The target is a winged helix DNA-binding domain-containing protein from Actinomycetes.

Target sequence: MGSDARFDESIHAPTRLRLCALLRPVDYAEFSTITATLAVSEANLSKTIKNLVDLGYVATSKETSPDRPDSRRRTNVSLTGRGRLAFDRHLAALQDLADSSRVDAIPTAPPPVP

Starting nanobody, numbered sequentially along the chain: QVQLQESGGGLVQAGGSLRLSCAASGSTDSIDIMGWYRQAPGKEREFVATIVNERFTDYADSVKGRFTISRDNAKNTVYLQMNSLKPEDTAVYYCAVAGYGNIRDPETYPYWGQGTQVTVSS

Backbone model:
Amino acid sequence: MGSDARFDESIHAPTRLRLCALLRPVDYAEFSTITATLAVSEANLSKTIKNLVDLGYVATSKETSPDRPDSRRRTNVSLTGRGRLAFDRHLAALQDLADSSRVDAIPTAPPPVP
Amino acid sequence: QVQLQESGGGLVQAGGSLRLSCAASGSTDSIDIMGWYRQAPGKEREFVATIVNERFTDYADSVKGRFTISRDNAKNTVYLQMNSLKPEDTAVYYCAVAGYGNIRDPETYPYWGQGTQVTVSS
Repeated sequence: MGSDARFDESIHAPTRLRLCALLRPVDYAEFSTITATLAVSEANLSKTIKNLVDLGYVATSKETSPDRPDSRRRTNVSLTGRGRLAFDRHLAALQDLADSSRVDAIPTAPPPVP
Repeated sequence: QVQLQESGGGLVQAGGSLRLSCAASGSTDSIDIMGWYRQAPGKEREFVATIVNERFTDYADSVKGRFTISRDNAKNTVYLQMNSLKPEDTAVYYCAVAGYGNIRDPETYPYWGQGTQVTVSS
């Protein structure tokens, strides 16, 4: 199923958008990999992940064993199906905006006679 | 509203195998997380295995290498293949499903099955 364009303000914030884009092509990513890739603080990423979880867009796997007190470093993060759909619809809306902003787009010409 | 029906539990000797199934019905459109928890008498319910979509899987350390989780999205069904069973695997196994959240936190799951008994004799 293709995506209907639907701009989603909740994922358009820079870090949220970049996180969704990072997660979209993979099954999951580790927290430490995300912080390094996006060059964001652990606190910023943790808040961003929590916001996306609260929206229903993200699932996490957090290990809380006694010999690993920093659970954020052992966290895997994944988009849910709802999150993937919302992101795809958002990208489609951005593409529509980009298309409508093009000046002098060539009108459709009649097909050439063979 | 999601209804869950587990099957496949039973009595098996140590070293044996069982395959659990859990079929989800009802409003399943937003069910991305399907998993298994277990509870032995007198113990807390513990995480066993979870699958997100069809690819992201996570397992409790105690079952890694012996248990395999899989799902069939066309049937809205999750499976748990349990090999090399040990007496300490004896428990009621519960299917749980959710749309999002921390897959290792039982509070993530709004929907639970009634459970299926697995008993491993020595």

All structures and binding effects described here come from computation rather than measurement.

## Candidate 1: position 55

Problem: Does Arg55His, in the binder's CDR2, improve or worsen predicted binding?

Solution: It improves it. Arginine lies against target Asp27, and histidine keeps that contact, while binder Asn53 gains a hydrogen bond to the backbone of target Leu79. A full positive charge seems unnecessary here, and the compact ring may let the loop settle better. This design replaces the starting nanobody as the baseline.

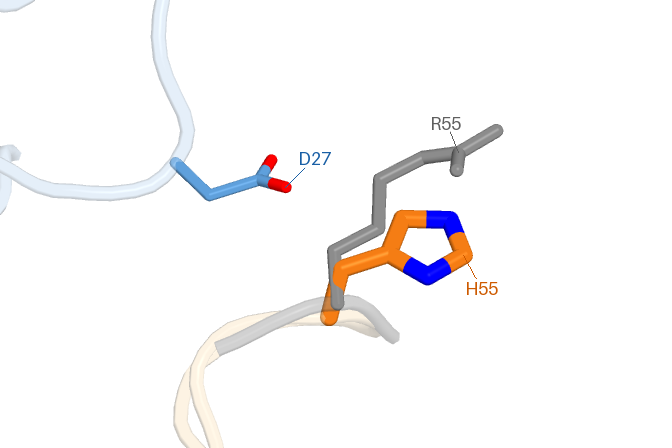
Arg55His beside target Asp27, with the old side chain gray, the new one orange and the target blue. Dashes in these pictures mark polar contacts in a single prediction; the text goes by what most predictions agree on, which may be fewer bonds.

## Candidate 2: positions 32 and 56

Problem: Are Asp32Arg in CDR1 and Phe56Leu in CDR2 together expected to help or harm binding?

Solution: They harm it greatly, leaving no reliable model of the complex. In the baseline, Asp32 rests on target Thr80 and hydrogen-bonds to the backbone of Gly81 and Arg82, while Phe56 covers target Tyr28, Ser61, Asn76 and Ser78. Arginine cannot accept hydrogen bonds as aspartate does, and leucine lacks the broad aromatic face. Either could be responsible, and neither is kept.

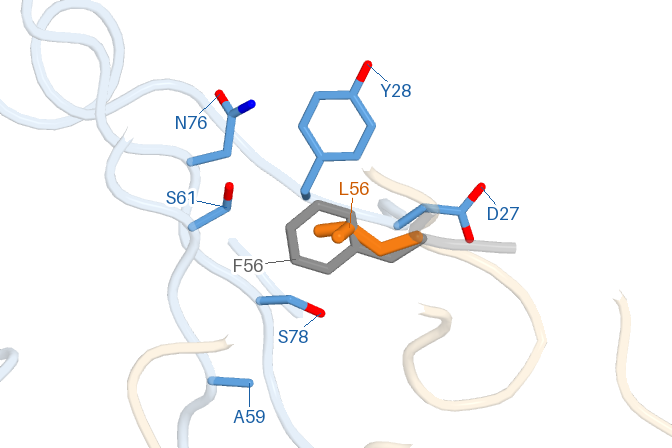
Phe56Leu, overlaid on the earlier pose, near target Tyr28, Ser61, Asn76 and Ser78.

## Candidate 3: positions 52 and 103

Problem: With Val52Tyr in CDR2 and Ile103Asp in CDR3, is the binder predicted to bind more or less avidly than the baseline?

Solution: Far less avidly, and its placement becomes uncertain. Val52 sits against target Ala59, where tyrosine may be too large. Ile103 pairs its backbone with target Thr60 and lies over Thr60 and Ser61, so aspartate could put a charge in a sheltered spot. The effects cannot be separated, and the baseline stands.

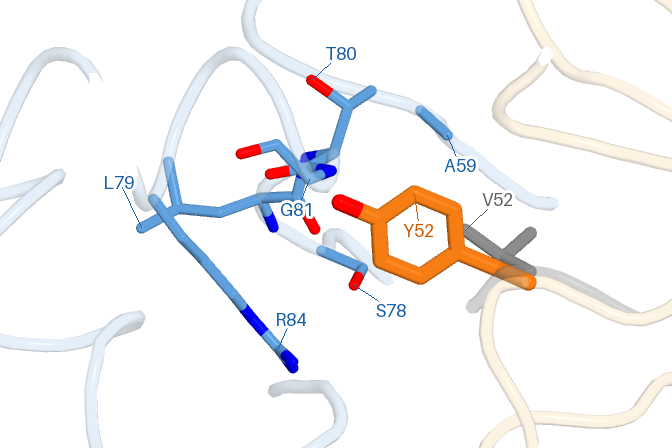
Val52Tyr, superimposed on the earlier pose, near target Ala59, Leu79 and Thr80.

## Candidate 4: positions 30 and 104

Problem: Up, down or flat: where does predicted binding go after Ser30Asn in CDR1 and Arg104Tyr in CDR3?

Solution: Sharply down, with no dependable binding arrangement. Ser30 only grazes target Arg82, whereas Arg104 lies along target Glu63 and forms a salt bridge with it. Uncharged tyrosine cannot supply that bridge, making it the likelier cause, though this pair does not prove it. Both swaps are dropped.

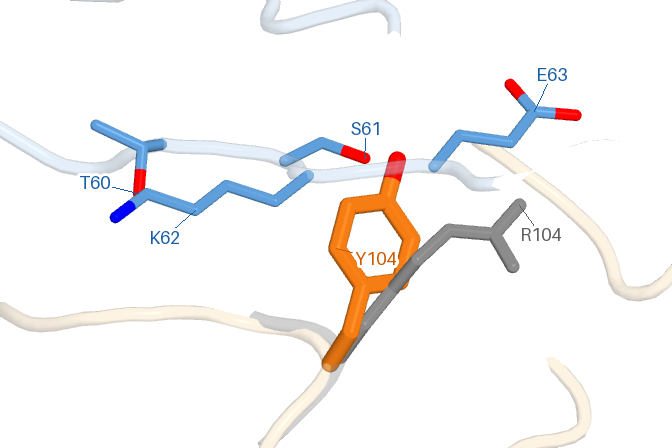
Arg104Tyr, placed on the earlier pose, near target Ser61, Lys62 and Glu63.

## Candidate 5: position 104

Problem: Is predicted binding diminished by Arg104Leu alone?

Solution: Yes, severely, and the binder can no longer be placed with confidence. Leucine offers a hydrocarbon surface but has neither the reach nor the charge to pair with target Glu63. Since nothing else changes, this shows that Arg104 matters to the model, probably through its salt bridge. Arginine stays.

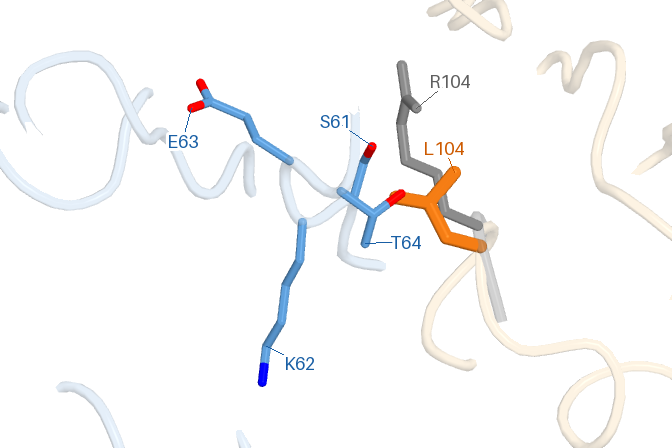
Arg104Leu near target Ser61, Lys62, Glu63 and Thr64.

## Candidate 6: positions 99 and 100

Problem: Do Gly99Leu and Tyr100Gly, neighbors in CDR3, improve or worsen modelled binding?

Solution: They improve it. Leu99 brushes target Gly56 and Thr80, as glycine did, and also reaches Arg82. Tyr100 pressed against target Val53 and Gly56, while Gly100 only skims Val53, Val58 and Thr80.

Elsewhere, binder Asp32 and Asn53 now pack against target Gly81, and binder Val52 against Thr80. Binder Asn53 loses its bond to Leu79, and Ile103 its packing on Thr60. Moving bulk from position 100 to 99 may reseat the binder, but neither swap can be credited alone. Both enter the baseline.

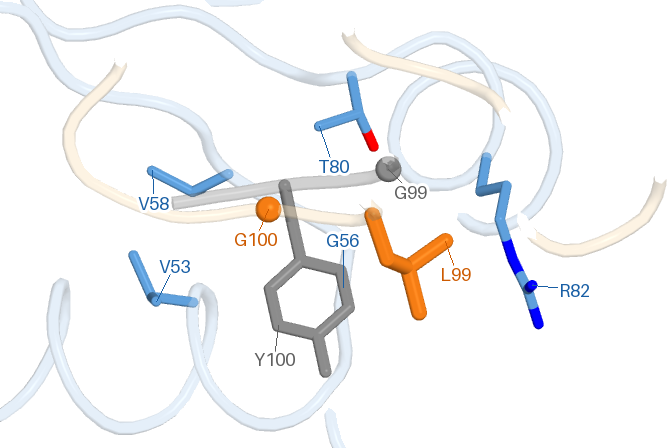
Gly99Leu and Tyr100Gly with target Val53, Gly56, Val58, Thr80 and Arg82.

## Candidate 7: positions 56 and 104

Problem: In the prediction, does combining Phe56Tyr with Arg104Pro help or harm binding?

Solution: It harms it badly, and no convincing complex emerges. Arg104 in this baseline hydrogen-bonds to target Ser61 and lies against Glu63. Proline loses that polar reach and constrains the backbone. Tyrosine adds a hydroxyl to the ring facing target Tyr28, but the known sensitivity of position 104 could explain the result by itself. Neither swap is retained.

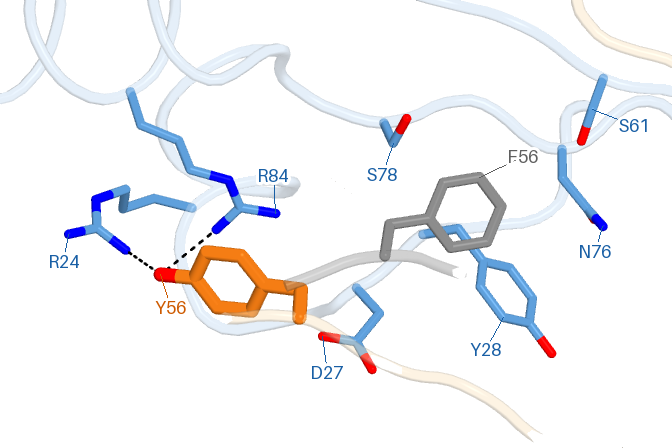
Phe56Tyr among target Asp27, Tyr28, Ser61, Asn76 and Ser78.

## Candidate 8: position 102

Problem: Is the CDR3 variant Asn102Ser expected to bind more or less avidly than the baseline?

Solution: Much less avidly. Asparagine rests against target Lys62 and hydrogen-bonds to its backbone. Serine does neither and makes only a glancing contact with Thr60. Both side chains are polar, so the inference is that this site needs the length or amide geometry of asparagine, which remains in place.

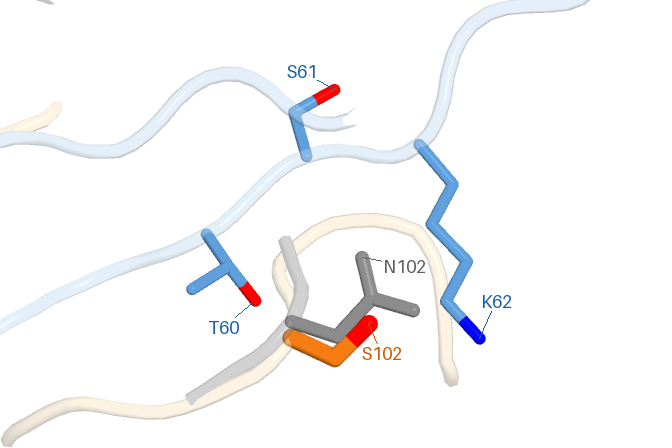
Asn102Ser beside target Thr60, Ser61 and Lys62.

## Candidate 9: positions 52 and 56

Problem: Is computed binding up, down or flat after Val52Ile and Phe56Leu?

Solution: Far down, without a trustworthy pose. Val52 fits against target Ala59 and Thr80, where an extra carbon might crowd it. Leucine again removes the ring that spans target Tyr28, Ser61, Asn76 and Ser78. Its recurrence casts suspicion on Phe56Leu, although that swap has not been isolated. The baseline is unchanged.

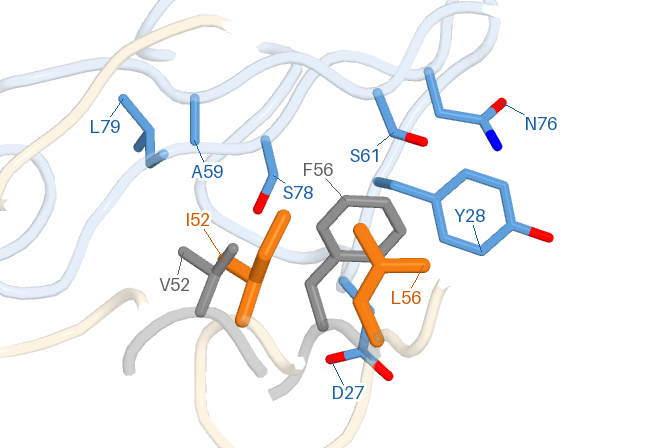
Val52Ile and Phe56Leu near target Tyr28, Ala59, Ser61, Asn76 and Ser78.

## Candidate 10: positions 53 and 101

Problem: Do Asn53Ser in CDR2 and Gly101Phe in CDR3 diminish predicted binding?

Solution: Yes, drastically, and the binder's position is left unresolved. Binder Asn53 leans on target Gly81, which serine may be too short to reach. Gly101 makes backbone-to-backbone hydrogen bonds with target Val58 and Thr60, as neighboring strands do in a sheet. Such a close approach may leave no room for a ring. Either swap could contribute, and both are discarded.

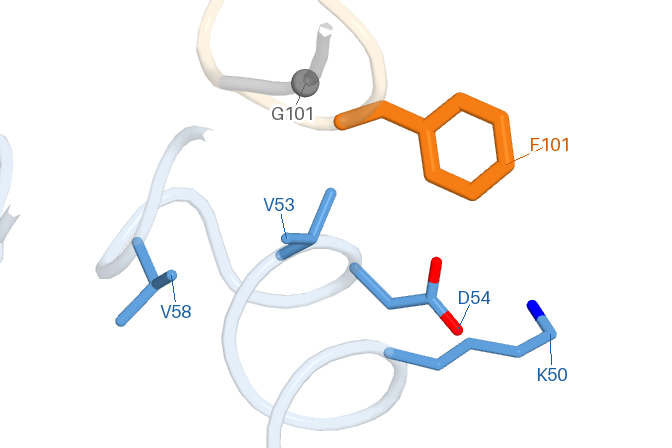
Gly101Phe near target Lys50, Val53, Asp54 and Val58.

## Candidate 11: positions 58 and 103

Problem: Are Asp58Tyr in CDR2 and Ile103Val predicted to improve or worsen binding?

Solution: They worsen it greatly, yielding no credible complex. Binder Asp58 hydrogen-bonds to target Ser61, and the much larger tyrosine is unlikely to preserve that geometry. Valine could in principle keep the backbone pairing of Ile103 with Thr60, but offers less surface to Ser61. The blame cannot be divided, and the baseline holds.

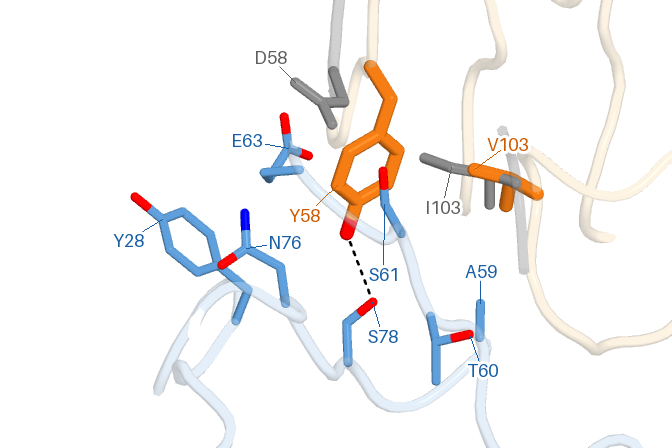
Asp58Tyr and Ile103Val near target Tyr28, Thr60, Ser61 and Glu63.

## Candidate 12: position 53

Problem: Does Asn53Thr help or harm the binder's modelled binding?

Solution: It harms it severely. Threonine gives up the packing on target Gly81 and merely brushes Arg84. Binder Phe56 gains contact with target Ala59, but Val52 loses Thr80, and His55 loses the hydrogen bonds it makes in the baseline to Ser78 and the Leu79 backbone. Asparagine thus appears to help position the surrounding CDR2 loop, and it is kept.

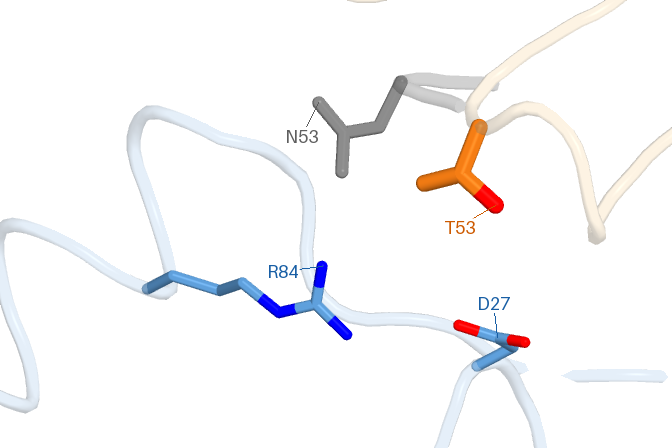
Asn53Thr near target Asp27 and Arg84, with the previous binder overlaid on the new pose.

## Candidate 13: position 101

Problem: Should we expect the Gly101Tyr variant to bind more or less avidly than the baseline?

Solution: Far less avidly, with no well-defined docking. This swap isolates the glycine that pairs with the backbone of target Val58 and Thr60. A bulky side chain probably obstructs that pairing or disfavors the loop shape it requires, which would also fit the earlier result with phenylalanine. Glycine stays.

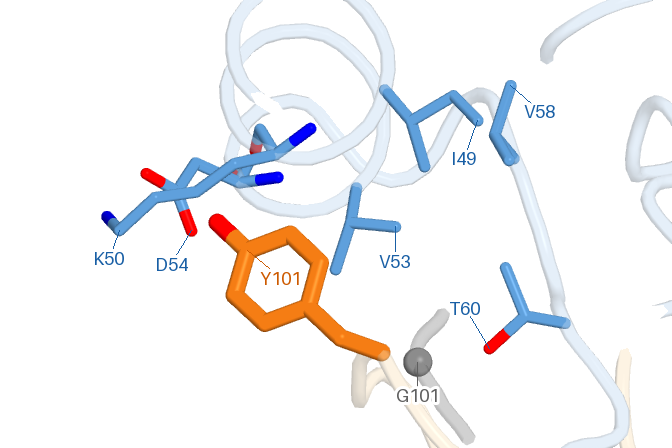
Gly101Tyr, laid over the earlier pose, near target Val53, Asp54, Val58 and Thr60.

## Candidate 14: positions 99 and 107

Problem: Up, down or flat: how does predicted binding respond to Leu99Tyr and Glu107Asp, both in CDR3?

Solution: It is roughly flat. Tyr99 keeps the light contacts with target Gly56 and Thr80 and loses the one with Arg82. Neither acid at position 107 touches the target consistently. Both positions appear tolerant, probably because they are only loosely involved in the interface. With no clear gain, the baseline stands.

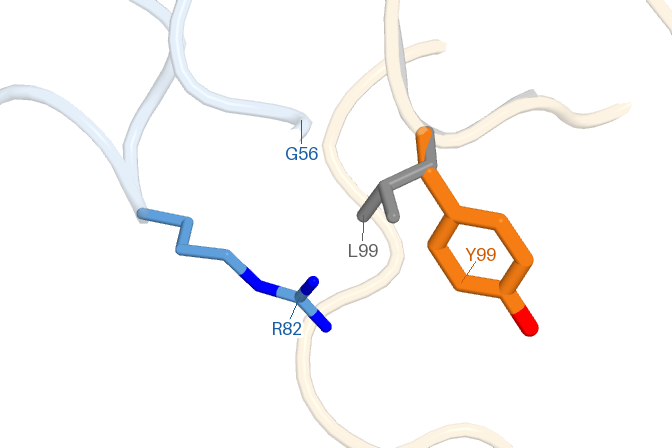
Leu99Tyr near target Gly56 and Arg82.

## Candidate 15: positions 30 and 100

Problem: Is computed binding diminished by Ser30Phe together with Gly100Ser?

Solution: No, it is enhanced. Where glycine made only faint contacts, Ser100 packs against target Val53 and Gly56 and hydrogen-bonds to the Val53 backbone. It recovers the packing partners of the original tyrosine with far less bulk. Phe30 loses the slight contact with target Arg82 and finds no steady replacement. The contacts point to Ser100, though it is not tested alone. Both swaps join the baseline.

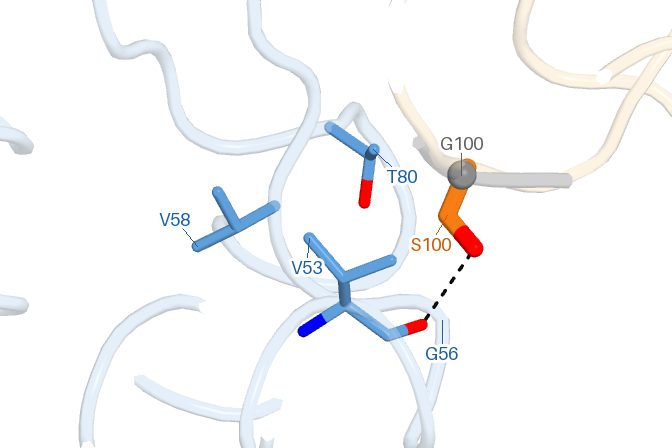
Gly100Ser with target Val53, Gly56, Val58 and Thr80.

## Candidate 16: positions 58 and 101

Problem: Do Asp58Thr and Gly101Met improve or worsen predicted binding?

Solution: They worsen it greatly, and no reliable pose is found. Threonine may not reproduce the hydrogen bond from binder Asp58 to target Ser61. Methionine, though flexible, still adds bulk where Gly101 meets the backbone of target Val58 and Thr60. That fits the other results at position 101, but the threonine may share responsibility. Neither is adopted.

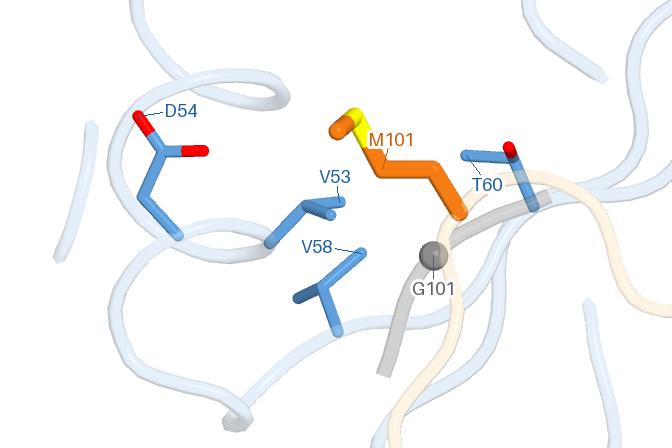
Gly101Met near target Val53, Asp54, Val58 and Thr60.

## What the predictions favor

The best design is candidate 15, carrying Ser30Phe, Arg55His, Gly99Leu and Tyr100Ser relative to the start. It is predicted to bind far better than the starting nanobody, with a confidently modelled interface.

Final sequence: QVQLQESGGGLVQAGGSLRLSCAASGSTDFIDIMGWYRQAPGKEREFVATIVNEHFTDYADSVKGRFTISRDNAKNTVYLQMNSLKPEDTAVYYCAVALSGNIRDPETYPYWGQGTQVTVSS

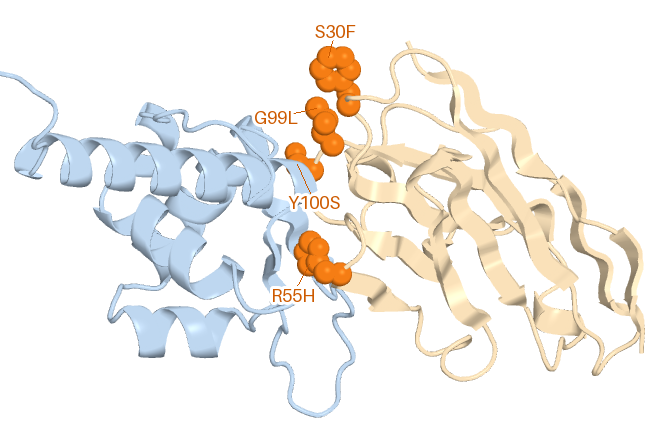
The whole final complex, with the target pale blue, the binder pale orange and side chains that differ from the start as orange spheres.

The predictions favor a CDR3 that pairs with the target strand running from Val58 to Lys62. Binder Gly101 and Ile103 supply the backbone bonds, Asn102 reaches the Lys62 backbone, and the long, positive Arg104 engages Ser61 and Glu63. A small polar residue at position 100 appears to suit target Val53 in the adjoining helix.

In CDR2, they favor histidine at 55 against target Asp27, Ser78, Leu79 and Arg84, and asparagine at 53 against Gly81. The best design also retains compact Val52 and CDR1 Ile33 on target Ala59, aromatic Phe56 on Tyr28, Asp58 bonded to Ser61, and Asp32 bonded to the Gly81 and Arg82 backbone. The case for these is weaker, since none is changed alone.

The clearest things to avoid are bulk at binder position 101, shortening Asn102, replacing Asn53 with threonine and removing the charge at 104. Positions 30, 99 and 107 appear to offer more freedom.